An antibody Fv against a DUF2620 family protein

The target, a DUF2620 family protein from Faecalibaculum rodentium, posed a mixed chemical problem. Its site combined greasy methionine, leucine and isoleucine side chains with charged residues and exposed backbone, so a binder had to cover nonpolar surface without leaving polar groups unpartnered. Every structure and binding effect described here was computed, not measured.

Target sequence: MSFVAYQENENAALIEQYGNGQVEVKVMGDLQAAMALKNGEADYYFGSCQTGAGGALSMAIALNGMSKCIPVAMVGKVLDDAEIAQAIAEGKTAFGFVPESAASVIPVIMNELLK

Starting design: VH: QVQLVQSGAEVKKPGSSVKVSCKASGGSLSSHFISWVRQAPGQGLEWMGWIHSIIGVTNYAQKFQGRVIITADESSNTAYMELNSLKSEDTAVYYCAKDLLKVDYDSGNHIVLYLDIWGQGTMVTVSS VL: DIVLTQTPLSLPVSLGDQASISCRSSQSLLDSDGNTYLHWYLQKPGQSPKLLIYKISNRASGVPDRFSGSGSGTDFTLKISRVEAEDLGVYFCSQENPDAPVTFGAGTKLELK

Folding the sequences together gives this model.
């Protein structure tokens, strides 16, 4: 599976750590990452910003559609494991989160995606 | 607190073009979609298209494809809608509207977009 | 494009009446993500449209609880339990799936008898 991370190298390292050697992760700007998802060059998109939604996902929404995007961790609400699993079952491929939640949500997302 | 202030009314001849401006105040256009919607006198609402204010990606209604150009200028915090090859049936009030990204916490953080803040409207009259 | 058909086109009422407005779509509005992006707007005389209800039944901020929305699939209803003078105007349903063109119903004018 090919993953893209709009954000810091620290998020890419977490994705790789929980990828079990099964994923390739590239760090890109949000436009390039959203294009890679749109073109099928990447399977999944991870983005972070201060709110976990607009800044993280704006480009992914514009290029891939709102129905593919989910803010899994926001200042006001962090999804639990079952809610994340449900979002993945619904076909979400672009995940937004606040940076301070990366270590808690990335492992859950990776576990679901690699099942 | 964001307000959208549109340019003034225009009277145009058939075959000409109009460019309506939509300036945001009290906030930024950044990270938002701006839609254009028109309303002919006594008629309903007709969506024309949207633009992503930062990257300039547009989506046009098929009816207007080839005649409408929607642009945004981040430095002036202004979006524009240009409609070419005007006909009398293009007589309408033209609205800009800012889409709000709303997260529905009760649905497991699903995203919804809707037209949150509307400009005051710009009357464009096309007559010979 | 998805066609939204509103009925009635004109709804004369007395203040205090119940009002019910129908919106029917040419195809199911249930998206693959399980959501239905069916919204309702009110345009008061001389004003721009204003959001009332999003995703079938969720009231926008500041909208009184006398407004309620319901429906599924292709059939949707807006109800006003007790019409007040500030409720007069034209009501539009919309569908706003980001993967498809936005469309509006033709509107229902709520007006005094």
């Amino acid at each position: 599976m090919s993953f893209v991370a709009y954000q810091e190298n620290e998020n890419a390292a977490l994705i790789e750590q929980y990828g079990n050697g099964q994923v390739e992760v590239k760090v890109m700007g949000d436009l390039q990452a959203a294009m890679a998802l749109k073109n099928g060059e990447a399977d999944y998109y991870f983005g972070s910003c201060q709110t976990g939604a607009g800044g993280a996902l704006s480009m992914a929404i514009a290029l891939n559609g709102m129905s593919k995007c989910i803010p899994v961790a926001m200042v006001g609400k962090v999804l639990d494991d079952a809610e994340i699993a449900q979002a993945i079952a619904e076909g979400k491929t672009a995940f937004g989160f606040v940076p301070e939640s990366a270590a808690s949500v990335i492992p859950v997302i990776m576990n679901e995606l690699l099942k | 607190q964001v307000q959208l202030v549109q340019s003034g009314a225009e009277v145009k001849k058939p075959g000409s073009s109009v460019k309506v401006s939509c300036k945001a105040s009290g906030g930024s256009l950044s990270s938002h979609f701006i839609s254009w919607v028109r309303q002919a006198p006594g008629q309903g609402l007709e969506w024309m298209g949207w633009i992503h204010s930062i990257i300039g990606v547009t989506n046009y209604a098929q009816k207007f494809q080839g005649r409408v150009i929607i642009t945004a200028d981040e430095s002036s915090n202004t979006a524009y809608m240009e409609l070419n090859s005007l006909k009398s049936e293009d007589t309408a009030v033209y609205y800009c509207a800012k889409d709000l990204l709303k997260v529905d916490y009760d649905s497991g953080n699903h995203i919804v977009l809707y037209l949150d803040i509307w400009g005051q409207g710009t009357m464009v009259t096309v007559s010979s | 494009d998805i066609v939204l058909t509103q009925t009635p086109l004109s709804l004369p009422v007395s203040l205090g009446d119940q009002a019910s407005i129908s919106c029917r779509s040419s195809q199911s509005l249930l998206d693959s993500d399980g959501n239905t992006y069916l919204h309702w707007y009110l345009q008061k005389p001389g004003q721009s449209p204003k959001l009332l209800i999003y995703k079938i039944s969720n009231r926008a901020s500041g909208v009184p609880d006398r407004f309620s929305g319901s429906g599924s699939g292709t059939d949707f209803t807006l109800k006003i339990s007790r019409v007040e003078a500030e409720d007069l105007g034209v009501y539009f349903c919309s569908q706003e799936n980001p993967d498809a063109p936005v469309t509006f119903g033709a509107g229902t004018k709520l007006e005094l008898k």

HC and LC mark the antibody's heavy and light chains, each numbered sequentially. Each candidate was made from, and compared with, the best design so far, the incumbent.

1. When the binder carried HC I55M + LC S32K, its predicted affinity fell sharply. HC I55 had rested against target L31 and M59, while LC S32 only grazed target E90. The candidate could not be placed reliably on the target. Flexible methionine may have fitted less snugly than branched isoleucine, but the lysine could equally have been responsible.

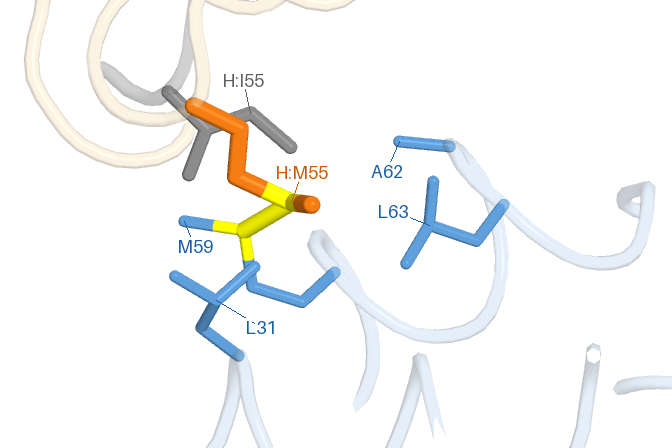
HC I55M beside target L31, M59, A62 and L63, with the old side chain gray, the new one orange and target residues blue. Dashes in these pictures mark polar contacts in a single prediction; the description keeps to bonds found in a majority of the models.

2. Variant HC H110S + HC V112L was modelled as a weaker binder. HC H110 had hydrogen-bonded to target E90, whereas the shorter serine merely brushed target I70. Leucine, like valine, hardly reached target M66. The LC D33 salt bridge to target K92 and the LC Y37 contact with target M66 also disappeared, suggesting a disturbance that spread across chains.

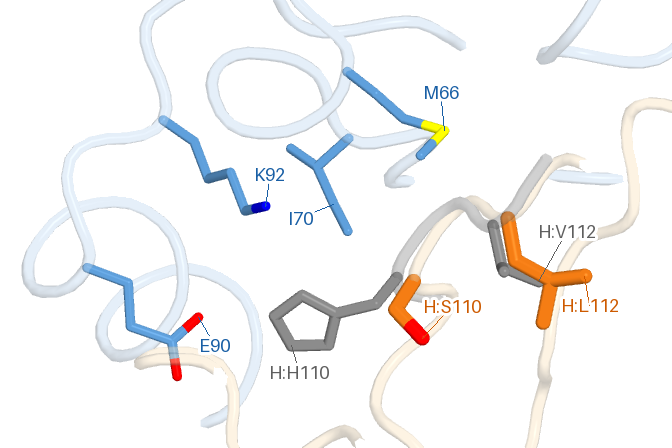
HC H110S + HC V112L with target M66, I70, E90 and K92.

3. Benchmarked against the incumbent, HC Y105F + LC D99S ranked far lower for predicted binding. HC Y105 had lain against target M74 and K77, and LC D99 had hydrogen-bonded to target S67. One replacement removed a hydroxyl and the other a charge; without a dependable pose, their effects could not be separated.

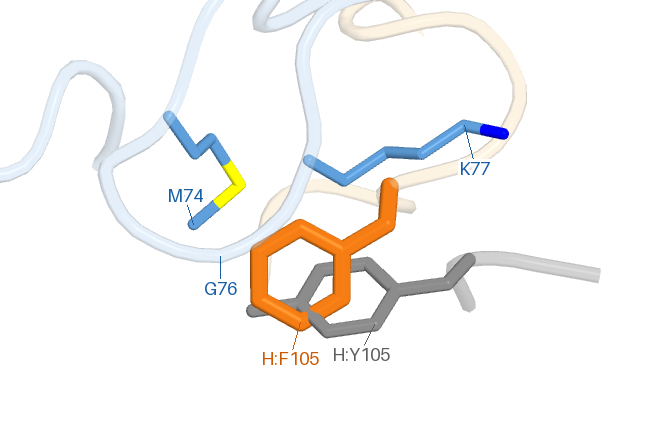
HC Y105F, laid onto the incumbent's pose, with target M74, G76 and K77.

4. HC G108P + LC D99T, when placed in the incumbent, shifted predicted binding very unfavorably, leaving the pose uncertain. HC G108 had skimmed target I70, L79 and E83, and proline may have restricted the backbone of its loop, CDR-H3. Threonine, like serine before it, removed the carboxylate facing target S67.

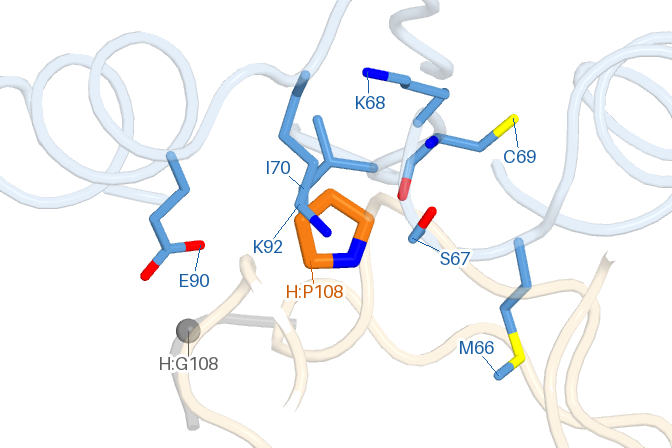
HC G108P, laid onto the incumbent's pose, with target residues including M66, I70 and E90.

5. The HC H52R + HC N109R replacements greatly reduced predicted affinity. HC H52 had hydrogen-bonded to target S58 and touched M59 and A62. HC N109 had hydrogen-bonded to the backbone of target P71 while nestling against P71, K77 and L79. No trustworthy pose emerged, perhaps because long, charged arginines could not fit these close quarters.

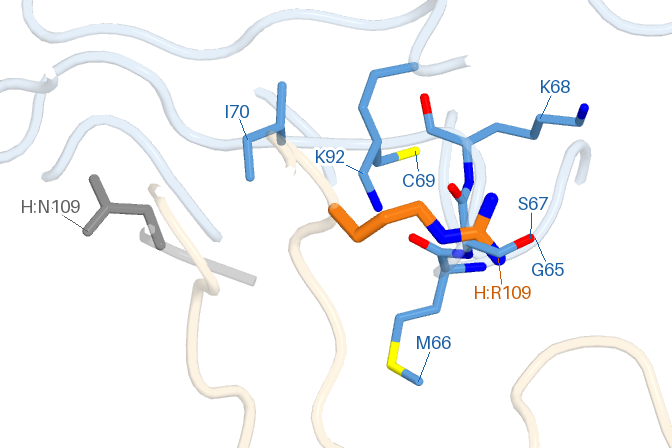
HC N109R, laid onto the incumbent's pose, with target residues including M66, C69, I70 and K92.

6. With HC Y105I + HC N109W, the binder's computed affinity dropped steeply and its placement became unclear. Isoleucine removed the flat ring that had covered target M74 and K77. Tryptophan put a bulky ring system where a small amide had met the backbone of target P71. Either could have spoiled the fit.

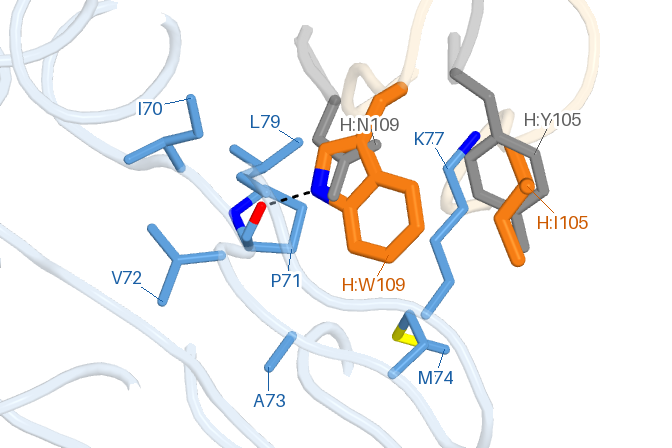
HC Y105I + HC N109W with target P71, M74, K77 and L79.

7. Variant HC S31D + HC N109Y behaved in the model as a badly compromised binder, with no reliable pose. Aspartate added charge where HC S31 had lightly touched target S58. Tyrosine can donate a hydrogen bond, but its hydroxyl lies much farther out than asparagine's amide, probably a poor match for the backbone of target P71.

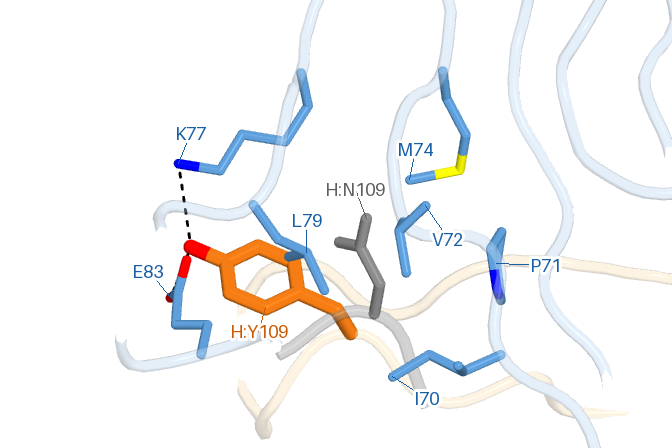
HC N109Y with target P71, K77, L79 and E83.

8. Against the incumbent, LC S32G + LC P98L ranked lower for predicted binding. Glycine gave up serine's faint contact with target E90. LC P98 had pressed against target M66, whereas leucine only grazed target I61. New contacts, HC L101 with target I61 and LC N97 with target M66, apparently did not compensate.

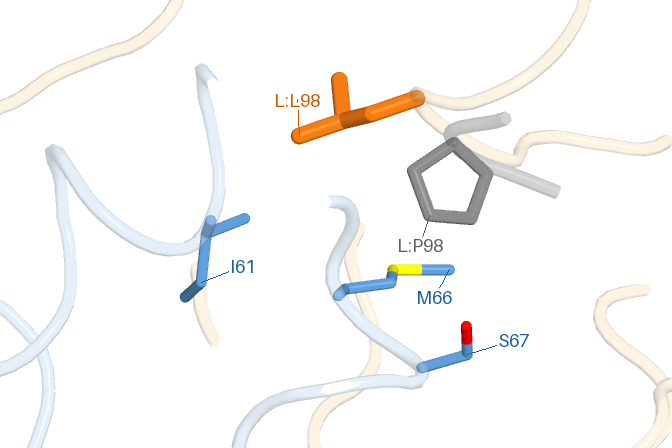
LC P98L with target I61, M66 and S67.

9. Introducing HC V103T + LC D33G moved predicted binding strongly downward, and no convincing pose remained. Threonine kept valine's shape but brought a hydroxyl to a position that had faced nonpolar target P71 and M74. Glycine removed the carboxylate that had paired with target K92. Both were plausible costs.

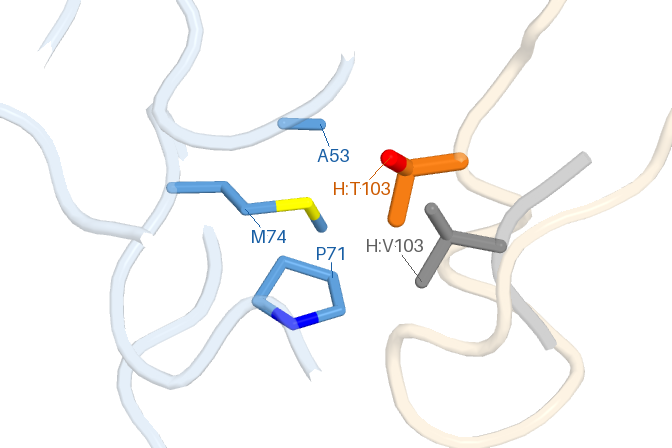
HC V103T with target A53, P71 and M74.

10. The HC S31I + HC V103L + HC L113I replacements severely reduced expected affinity and left the pose unresolved. The original residues had, respectively, brushed target S58, sat against target P71 and M74, and covered target M66. The latter two replacements stayed hydrophobic but altered branching, so shape may have mattered, although the added bulk at HC 31 was also suspect.

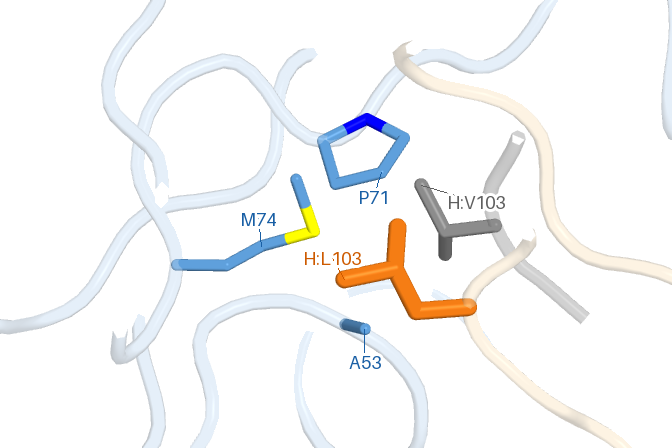
HC V103L with target A53, P71 and M74.

11. When the binder carried HC F33M + HC V112W, its modelled affinity fell markedly. The HC F33 ring had lain on target I61 and A62, while HC V112 scarcely met target M66. Losing a rigid ring or crowding CDR-H3 with tryptophan might have explained this, but the pose was too uncertain to tell.

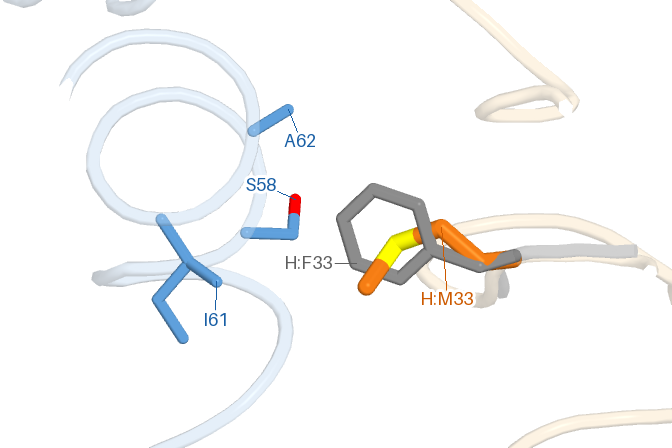
HC F33M with target S58, I61 and A62.

12. Variant HC N109A + HC H110I was predicted to be a much poorer binder and lacked a credible pose. Neither new side chain could reproduce the original hydrogen bonds to the target P71 backbone and E90. Small and large replacements at HC 109 had now accompanied heavy losses, hinting that the amide mattered, though none was tested alone.

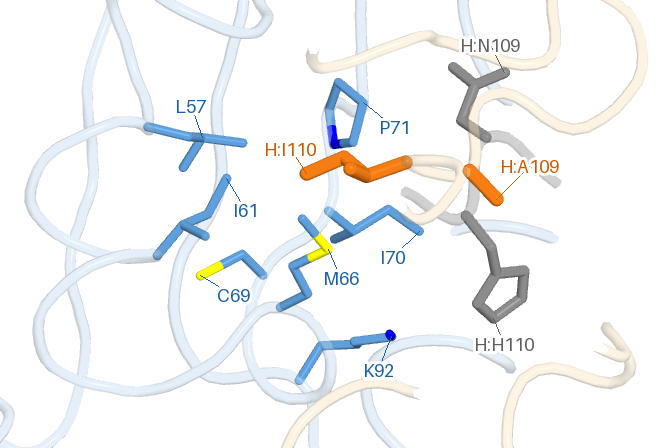
HC N109A + HC H110I with target residues including I70, P71 and K92.

13. Benchmarked against the incumbent, LC D33E + LC P98S ranked higher for predicted binding. The longer glutamate kept the salt bridge to target K92 and also leaned on target E90, despite their like charges. Serine hydrogen-bonded to the backbone of target M66, where proline had offered only packing. Elsewhere, HC H52 settled against target S58 and HC L101 against target I61. The extra hydrogen bond may have helped, but neither replacement was isolated. Both were carried forward in the new incumbent.

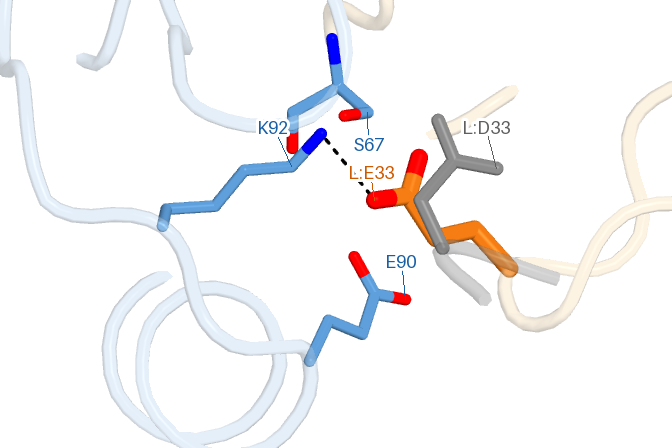
LC D33E with target S67, E90 and K92.

14. HC D99E + LC E96H, when placed in the incumbent, shifted predicted binding favorably. Neither acid at HC 99 touched the target consistently, and histidine at LC 96, like glutamate, only skirted target M66. Their own contacts therefore did not explain the gain. However, LC D99 acquired a hydrogen bond to the backbone of target M66, possibly through a rearrangement of the loops. Both replacements were kept.

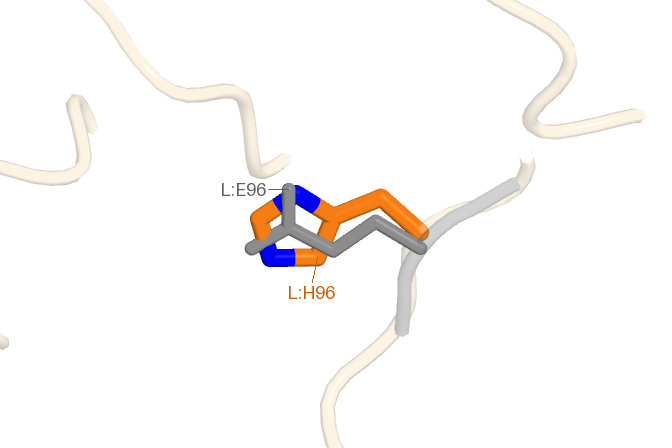
LC E96H, with no target residue close enough to be drawn.

15. The HC I34L + LC S98F + LC P101S replacements greatly enhanced predicted affinity. HC 34 and LC 101 had no persistent target contact before or after. Phenylalanine gave up serine's backbone hydrogen bond but spread across target I61 and M66. Since leucine had not packed well here, the flat ring's shape may have counted for more than hydrophobicity alone, though the gain belonged to the three replacements together. LC D99 added packing on target M66 and a hydrogen bond to the target S67 backbone. HC V57 gained contact with target A62 as HC W50 lost it, and LC N97 left target M66. All three replacements were retained.

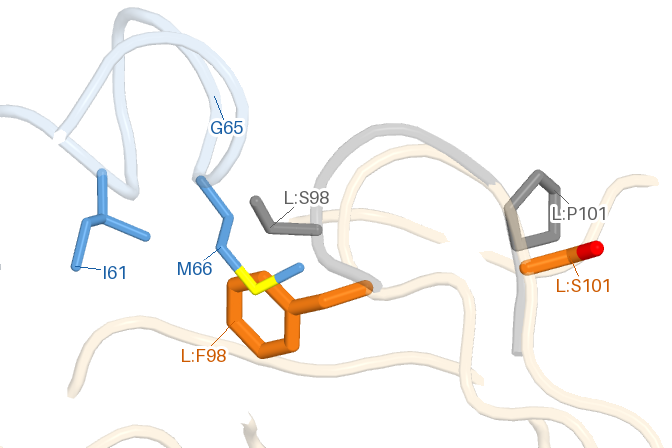
LC S98F + LC P101S with target I61, G65 and M66.

Candidate 15 was the overall best, with a confidently modelled interface and predicted binding far above that of the start. It carried HC I34L + HC D99E + LC D33E + LC E96H + LC P98F + LC P101S.

Final design: VH: QVQLVQSGAEVKKPGSSVKVSCKASGGSLSSHFLSWVRQAPGQGLEWMGWIHSIIGVTNYAQKFQGRVIITADESSNTAYMELNSLKSEDTAVYYCAKELLKVDYDSGNHIVLYLDIWGQGTMVTVSS VL: DIVLTQTPLSLPVSLGDQASISCRSSQSLLDSEGNTYLHWYLQKPGQSPKLLIYKISNRASGVPDRFSGSGSGTDFTLKISRVEAEDLGVYFCSQHNFDASVTFGAGTKLELK

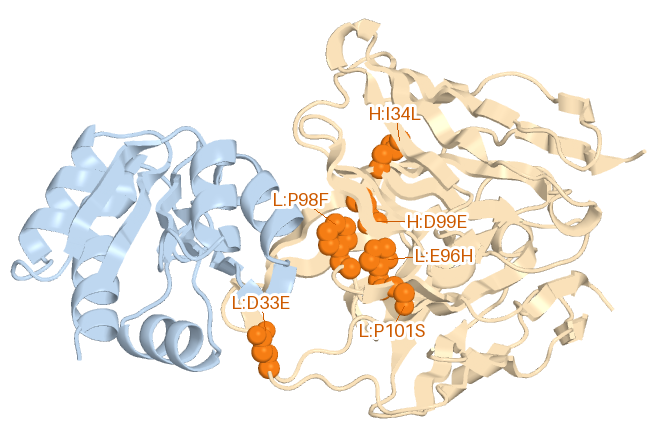
The whole final complex, target pale blue and binder pale orange, with side chains that differ from the start as orange spheres.

The predictions favored close nonpolar cover over the target's helical surface. Target M66 was surrounded by HC I111, HC L113, LC Y37 and LC F98, with aromatic rings at HC 33 and LC 98 on target I61. Aliphatic HC I54, I55 and V57 covered the patch formed by target L31, M59, A62 and L63. Beyond the helices, HC V103 and Y105 supplied a compact branched side chain and a ring against target M74.

Around this surface, the predictions favored well-placed polar partners: histidines at HC 52 and 110 for target S58 and E90, a small amide at HC 109 for the target P71 and K77 backbone, and acids at LC 33 for target K92 and LC 99 for target M66 and S67. Because replacements always came in groups, these preferences remained inferences. The changes to avoid were those that removed these polar partners, forced bulk or proline into CDR-H3, or reshaped its fitted hydrophobic side chains.